Student: The target is a stress-response A/B barrel domain-containing protein from Roseivirga: MTGCQANVSDNAATVVSVSEEKRLENPFVHTAYFWFKESATTQQIEDFKESAKRLAEIETVKFFHAGEPAPTTREVIENTYDYAVVFHFKDLEAQEFYQKAPLHIQMIEDHSEIWERVMVTDISNN

The starting nanobody, numbered sequentially along its chain, is: EVQLQASGGGLVQPGGSLRLSCAASGIRLKKYDVSWYRQAPGKQREVVATITKDGSTNYQDSVEGRFTISRDMAKNTVYLQMNSLKPEDTAVYFCNARFTKFVELDYWGQGTQVTVSS

In silico complex, binder last:
């Protein structure tokens, strides 16, 4: 196993072919939870979800997942949000790059009017 | 990169008029609250006029009735029409675009000098 890992690290073509599938071992994890206004239309919600998914195109995003609350019900579970997005970044600097990216600014400008509440958690890459 | 470009300052006699412009790139000003601030020599920067993203306007008491803030969404530009100018309006004028709900986006333009003198 150890020799295989060293060989994989030395093969640039192999690293490139695997990098899109690979997750960071110690990511900075940025998660946003959205509650939509009751006035938000189905089309507005769908447009927001599509815009949010495009944020994964920002070059410093190494992993992205988005969805609705899972059907879990224990009292400690926060399941009152409507949609959540999860990002992995190499570190805080990479997350700050994401914050300033044109796609992120455009998403805020286009869709923040439908948000009733937003909650964010950040997990350190240490 | 986001930029705000303030222009239209100059030297004018008391009672005259100027129109300041704040043109933006990298953001759409109609989504922001846009304010004009001014700073006279030796004084703190103060807000002069604001147009909110929903189109409501607010003015400092000393300029209300003389100054009008407006926007041209097609040109991505906010204006300050300054009429009946007085020497106490002499200052460097700055534009600011701010978005504070859920996310804080705060952009400043370079200043443009307005001088009201005989």
């Amino acid at each position: 196993m150890t020799g295989c890992q060293a060989n994989v690290s030395d093969n640039a073509a192999t690293v490139v072919s695997v990098s899109e599938e690979k997750r960071l071992e110690n990511p900075f994890v940025h998660t946003a939870y959205f509650w939509f206004k009751e006035s938000a239309t189905t089309q507005q919600i769908e447009d927001f979800k599509e815009s949010a998914k495009r944020l994964a195109e920002i070059e410093t995003v190494k992993f992205f997942h988005a969805g609705e609350p899972a059907p879990t019900t224990r009292e400690v579970i926060e399941n009152t949000y409507d949609y959540a997005v999860v990002f992995h970044f190499k570190d805080l600097e990479a997350q700050e790059f994401y914050q300033k990216a044109p796609l992120h600014i455009q998403m805020i400008e286009d869709h923040s009017e439908i948000w009733e509440r937003v909650m964010v958690t950040d997990i350190s890459n240490n | 990169e986001v930029q705000l470009q303030a222009s239209g300052g100059g030297l004018v006699q008391p009672g005259g008029s100027l129109r300041l412009s704040c043109a933006a790139s990298g953001i759409r000003l109609k989504k922001y609250d846009v304010s004009w601030y001014r700073q006279a020599p030796g004084k703190q920067r103060e807000v002069v006029a604001t147009i909110t993203k929903d189109g409501s306007t607010n003015y400092q008491d000393s300029v209300e009735g003389r100054f009008t803030i407006s926007r041209d969404m097609a040109k991505n530009t906010v204006y300050l029409q300054m009429n009946s100018l007085k020497p106490e309006d002499t200052a460097v004028y700055f534009c600011n675009a701010r978005f504070t709900k859920f996310v804080e986006l705060d952009y400043w333009g370079q200043g443009t000098q307005v001088t009201v003198s005989s």

Every structure and binding effect here is predicted rather than measured.

What happens with L to Y at position 105 of the binder?

Tutor: Computed binding goes down sharply. The binder's L105 rests against target I108, whereas the tyrosine design cannot be placed reliably on the target. The larger, polar-tipped ring may fit that nonpolar contact poorly. The starting sequence remains our template, the best design so far.

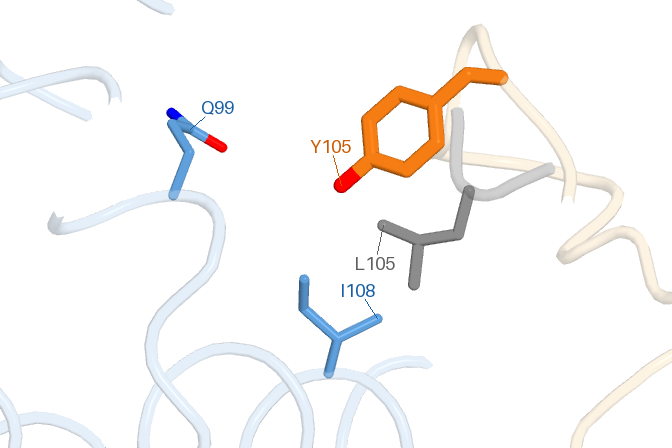
L to Y at position 105, overlaid on the earlier pose near target Q99 and I108, with the old side chain gray, the new orange and target residues blue. Only one of the repeated predictions is pictured each time, with dashes for its possible hydrogen bonds; the description keeps to bonds found in a majority of the models.

Student: What about I to R at position 27, K to H at 31 and Y to E at 32?

Tutor: That design is far inferior by the score. In the template, these CDR1 residues all meet target E109: I27 grazes it, K31 hydrogen-bonds to its backbone, and Y32 makes another hydrogen bond. No dependable pose emerges afterward. The new glutamate might repel E109, but the three effects cannot be separated.

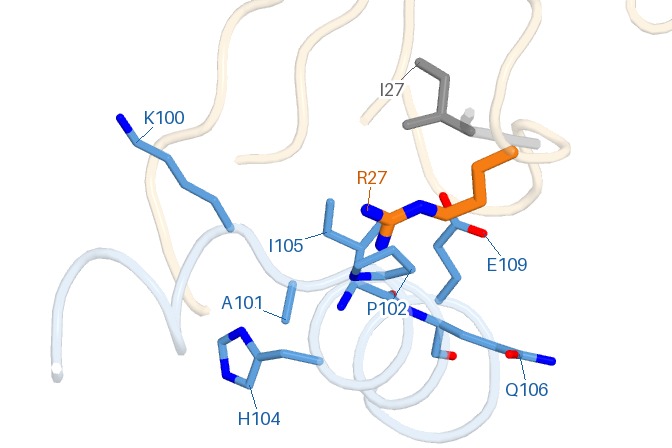
I to R at position 27, overlaid on the earlier pose near target I105, Q106 and E109.

Student: And K to R at position 101, F to V at 102 and Y to N at 107?

Tutor: Computed binding falls a long way. In CDR3, F102 lies against target W115, E116, R117 and V118; the smaller valine loses E116, although binder V103 gains W115. R101 and N107 make no lasting contact. Losing the broad aromatic surface is one plausible cause.

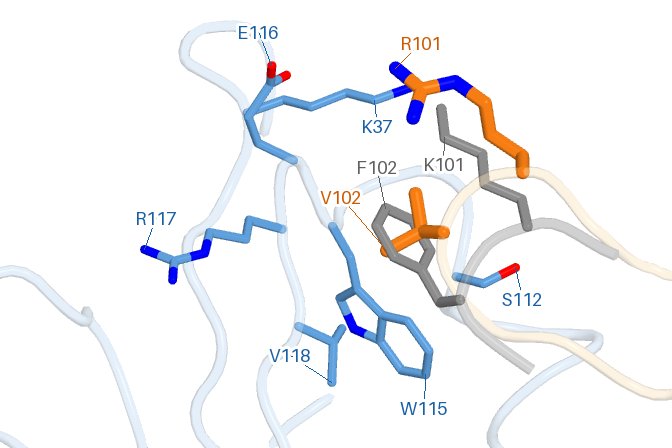
F to V at position 102 and K to R at 101, with target K37 and W115 through V118.

Student: How does I to T at position 27 fare alone?

Tutor: It is much inferior by the score. Isoleucine only brushes target I105 and E109, yet threonine leaves no convincing pose. Such light contacts hardly explain that; perhaps a hydrophobic residue here supports the shape of CDR1.

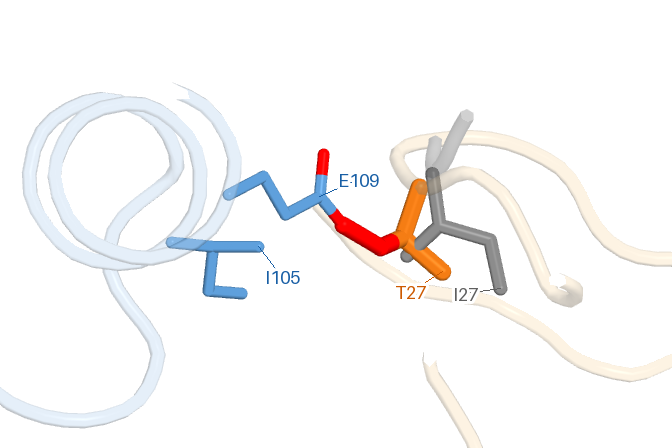
I to T at position 27, beside target I105 and E109.

Student: Suppose we combine R to K at position 28, K to E at 101 and F to M at 102?

Tutor: Computed binding drops steeply. The template's R28 forms salt bridges with target E109 and D110, while its F102 covers the patch around target W115. With the substitutions, the pose becomes uncertain. Lysine keeps the charge and methionine the hydrophobicity, so shape may matter, though the glutamate could also be responsible.

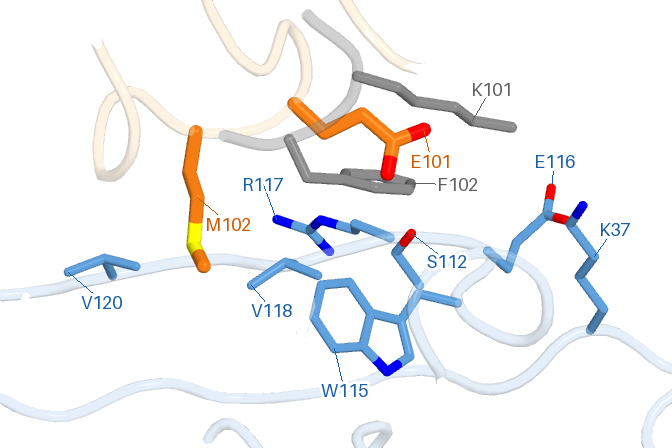
F to M at position 102 and K to E at 101, near target K37, W115 and V118.

Student: What of K to V at position 31, N to K at 58 and K to I at 101?

Tutor: This is inferior by the score, so the template stays. V31 still touches target E109, but cannot make lysine's hydrogen bond to its backbone. The binder's K58 and I101 have no stable partners. No single substitution can be blamed.

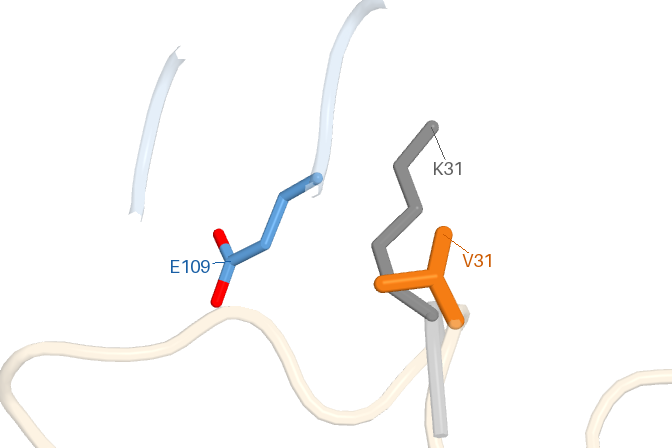
K to V at position 31, beside target E109.

Student: And Y to F at position 107?

Tutor: Computed binding goes up, and this becomes the template. Tyrosine only skims target I105, while phenylalanine packs against it. Removing the hydroxyl probably lets the ring settle onto this nonpolar helix residue.

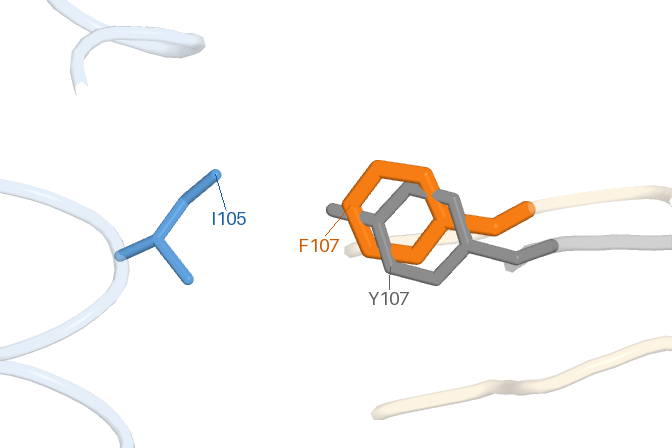
Y to F at position 107, beside target I105.

Student: What does K to F at position 31 do?

Tutor: It is superior by the score, so F31 joins F107 in the template. The hydrogen bond to target E109's backbone disappears, but the packing remains. A flat ring against the glutamate's carbon atoms may more than repay the lost bond.

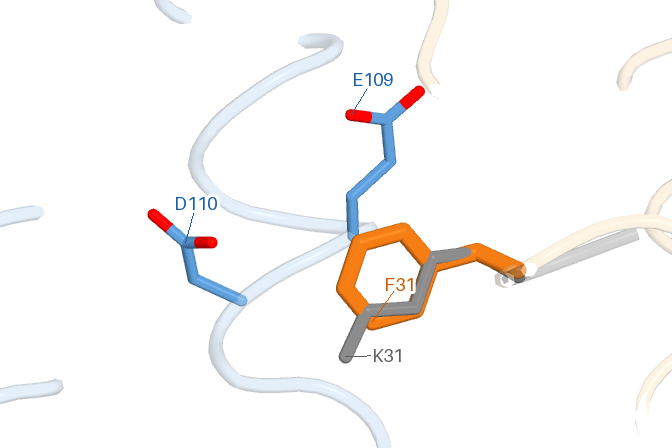
K to F at position 31, with target E109 and D110.

Student: How about V to A at position 34?

Tutor: Computed binding is essentially unchanged. Neither side chain engages the target, and the template keeps valine.

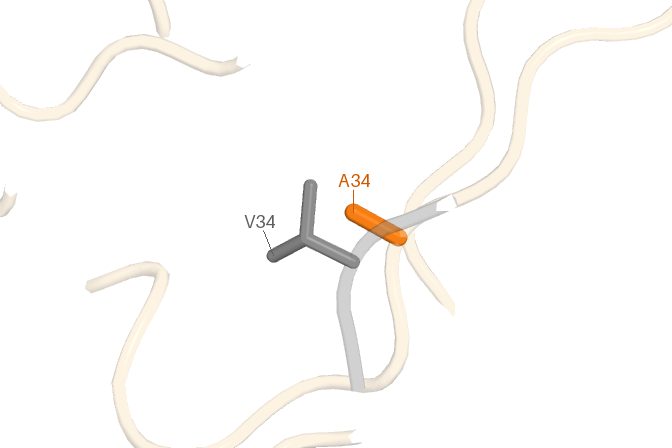
V to A at position 34, with no target residue close enough to draw.

Student: And Y to N at position 32?

Tutor: The design is far inferior by the score. Tyrosine both presses on target E109 and hydrogen-bonds to it; asparagine does neither, presumably being too short. New contacts elsewhere, including binder F99 against E109, do not compensate.

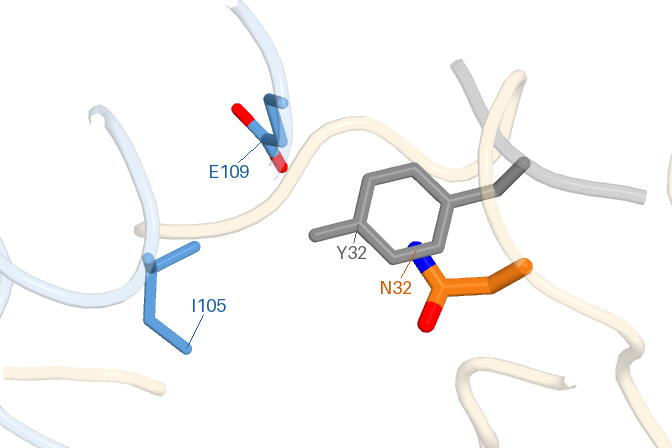
Y to N at position 32, with target I105 and E109.

Student: What follows from F to I at position 31?

Tutor: Computed binding goes down heavily. Both residues lean on target E109, so the contacts alone do not explain it. Since valine here also appears in an inferior design, branching close to the backbone may suit this position poorly.

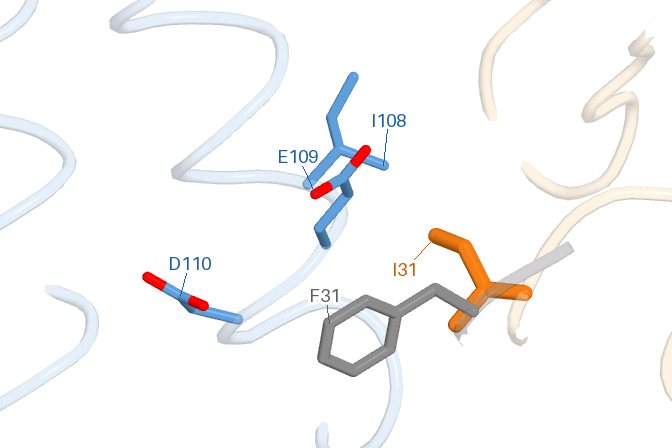
F to I at position 31, with target I108, E109 and D110.

Student: What about N to K at position 58 by itself?

Tutor: It is about level by the score and is not kept. This CDR2 position has no steady target contact either way. That suggests the earlier loss involving it comes from binder position 31 or 101, although the template has since changed.

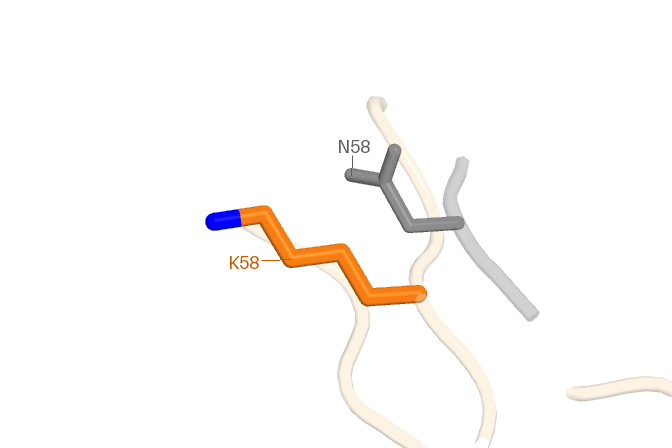
N to K at position 58, with no target residue nearby.

Student: Take R to Q at position 28, Y to P at 32 and V to I at 103.

Tutor: Computed binding declines greatly. Q28 keeps the backbone hydrogen bond to target E109 but loses both salt bridges, and P32 gives up tyrosine's contacts. Binder I103 adds target I105 to its contact with I108, while binder F99 loses I108. The weakened hold on the acidic pair seems the likeliest cause.

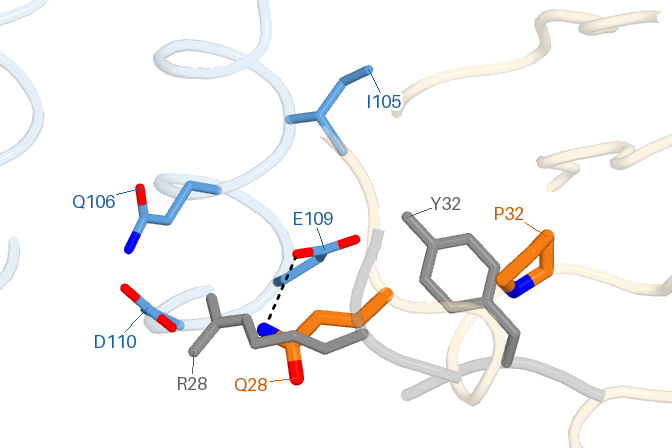
R to Q at position 28 and Y to P at 32, near target I105, E109 and D110.

Student: And G to Y at position 26, R to H at 28 and Y to N at 32?

Tutor: By the score, it is greatly inferior. Binder position 26 just grazes target I105 before and after. H28 hydrogen-bonds to target E109 but forms no salt bridges, and N32 loses contact. That asparagine is very costly alone, so the other substitutions are hard to judge.

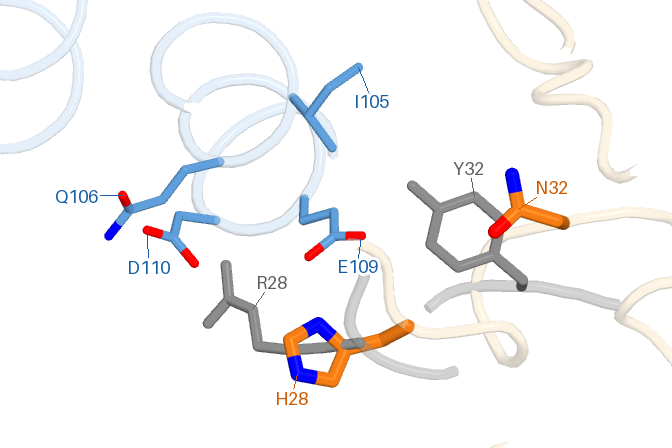
R to H at position 28 and Y to N at 32, near target I105, E109 and D110.

Student: What happens with R to D at position 98?

Tutor: Computed binding holds roughly steady. Neither residue makes a persistent target contact, which may explain why reversing the charge is tolerated. Binder I27 and F107 gain contacts with target I105 and K100, respectively, without clear benefit. The template keeps arginine.

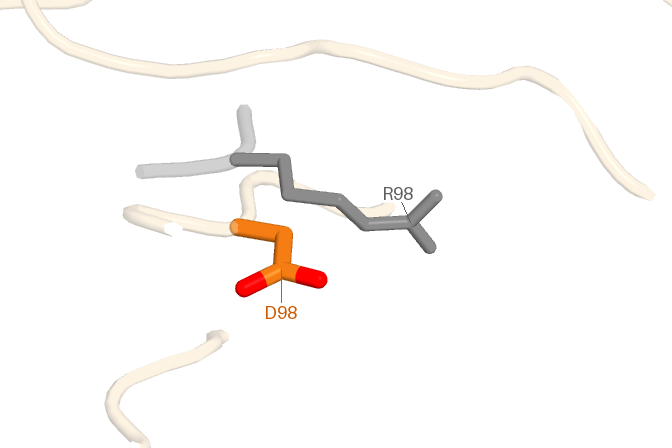
R to D at position 98, with no target residue in range.

Student: And I to L at position 27, K to P at 101 and V to I at 103?

Tutor: This design is superior by the score, and all three are kept. L27 touches target I105 and E109 as lightly as isoleucine does. Proline removes a positive charge near target K37 and may stiffen CDR3. The larger I103 reaches target W115 while retaining I108. Binder L105 also gains target Q99 and K100, and binder F107 gains K100. The credit stays with the combination, since inferior designs also carry I103 or lack K101.

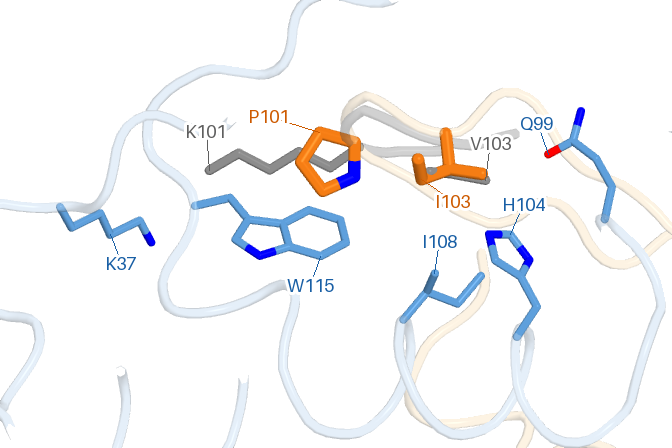
V to I at position 103 and K to P at 101, near target K37, I108 and W115.

Student: Which design is best overall?

Tutor: That last one, with computed binding far above the start and a confidently predicted interface. It carries L27, F31, P101, I103 and F107: EVQLQASGGGLVQPGGSLRLSCAASGLRLKFYDVSWYRQAPGKQREVVATITKDGSTNYQDSVEGRFTISRDMAKNTVYLQMNSLKPEDTAVYFCNARFTPFIELDFWGQGTQVTVSS

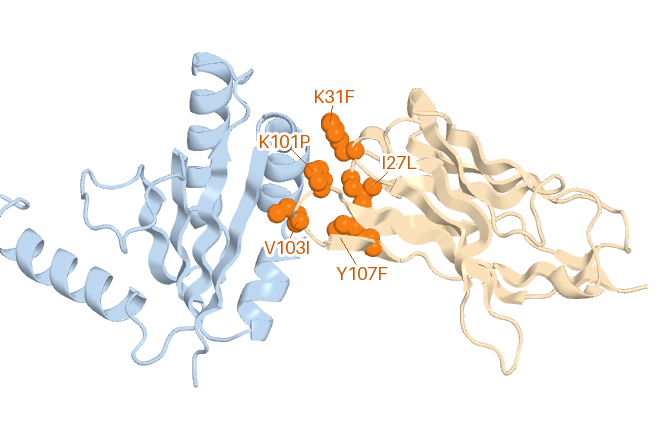
The final complex, with the target pale blue, the binder pale orange and side chains differing from the start as orange spheres.

Student: So what does this target want from a binder?

Tutor: The predictions favor a CDR1 gathered around the target's helical E109: arginine at 28 for salt bridges to it and D110, phenylalanine at 31 for packing, and tyrosine at 32 for packing and a hydrogen bond. Position 27 does best with isoleucine or leucine.

In CDR3 they favor hydrophobic side chains: F99 on target I108 and S112, F102 across target W115 through V118, I103 on target I108 and W115, L105 on target Q99 and K100, and F107 on target K100 and I105.

They argue against threonine at binder position 27, isoleucine at 31, asparagine at 32 and tyrosine at 105. Replacing the binder's R28 or F102 also looks risky, though that evidence comes only from combined substitutions.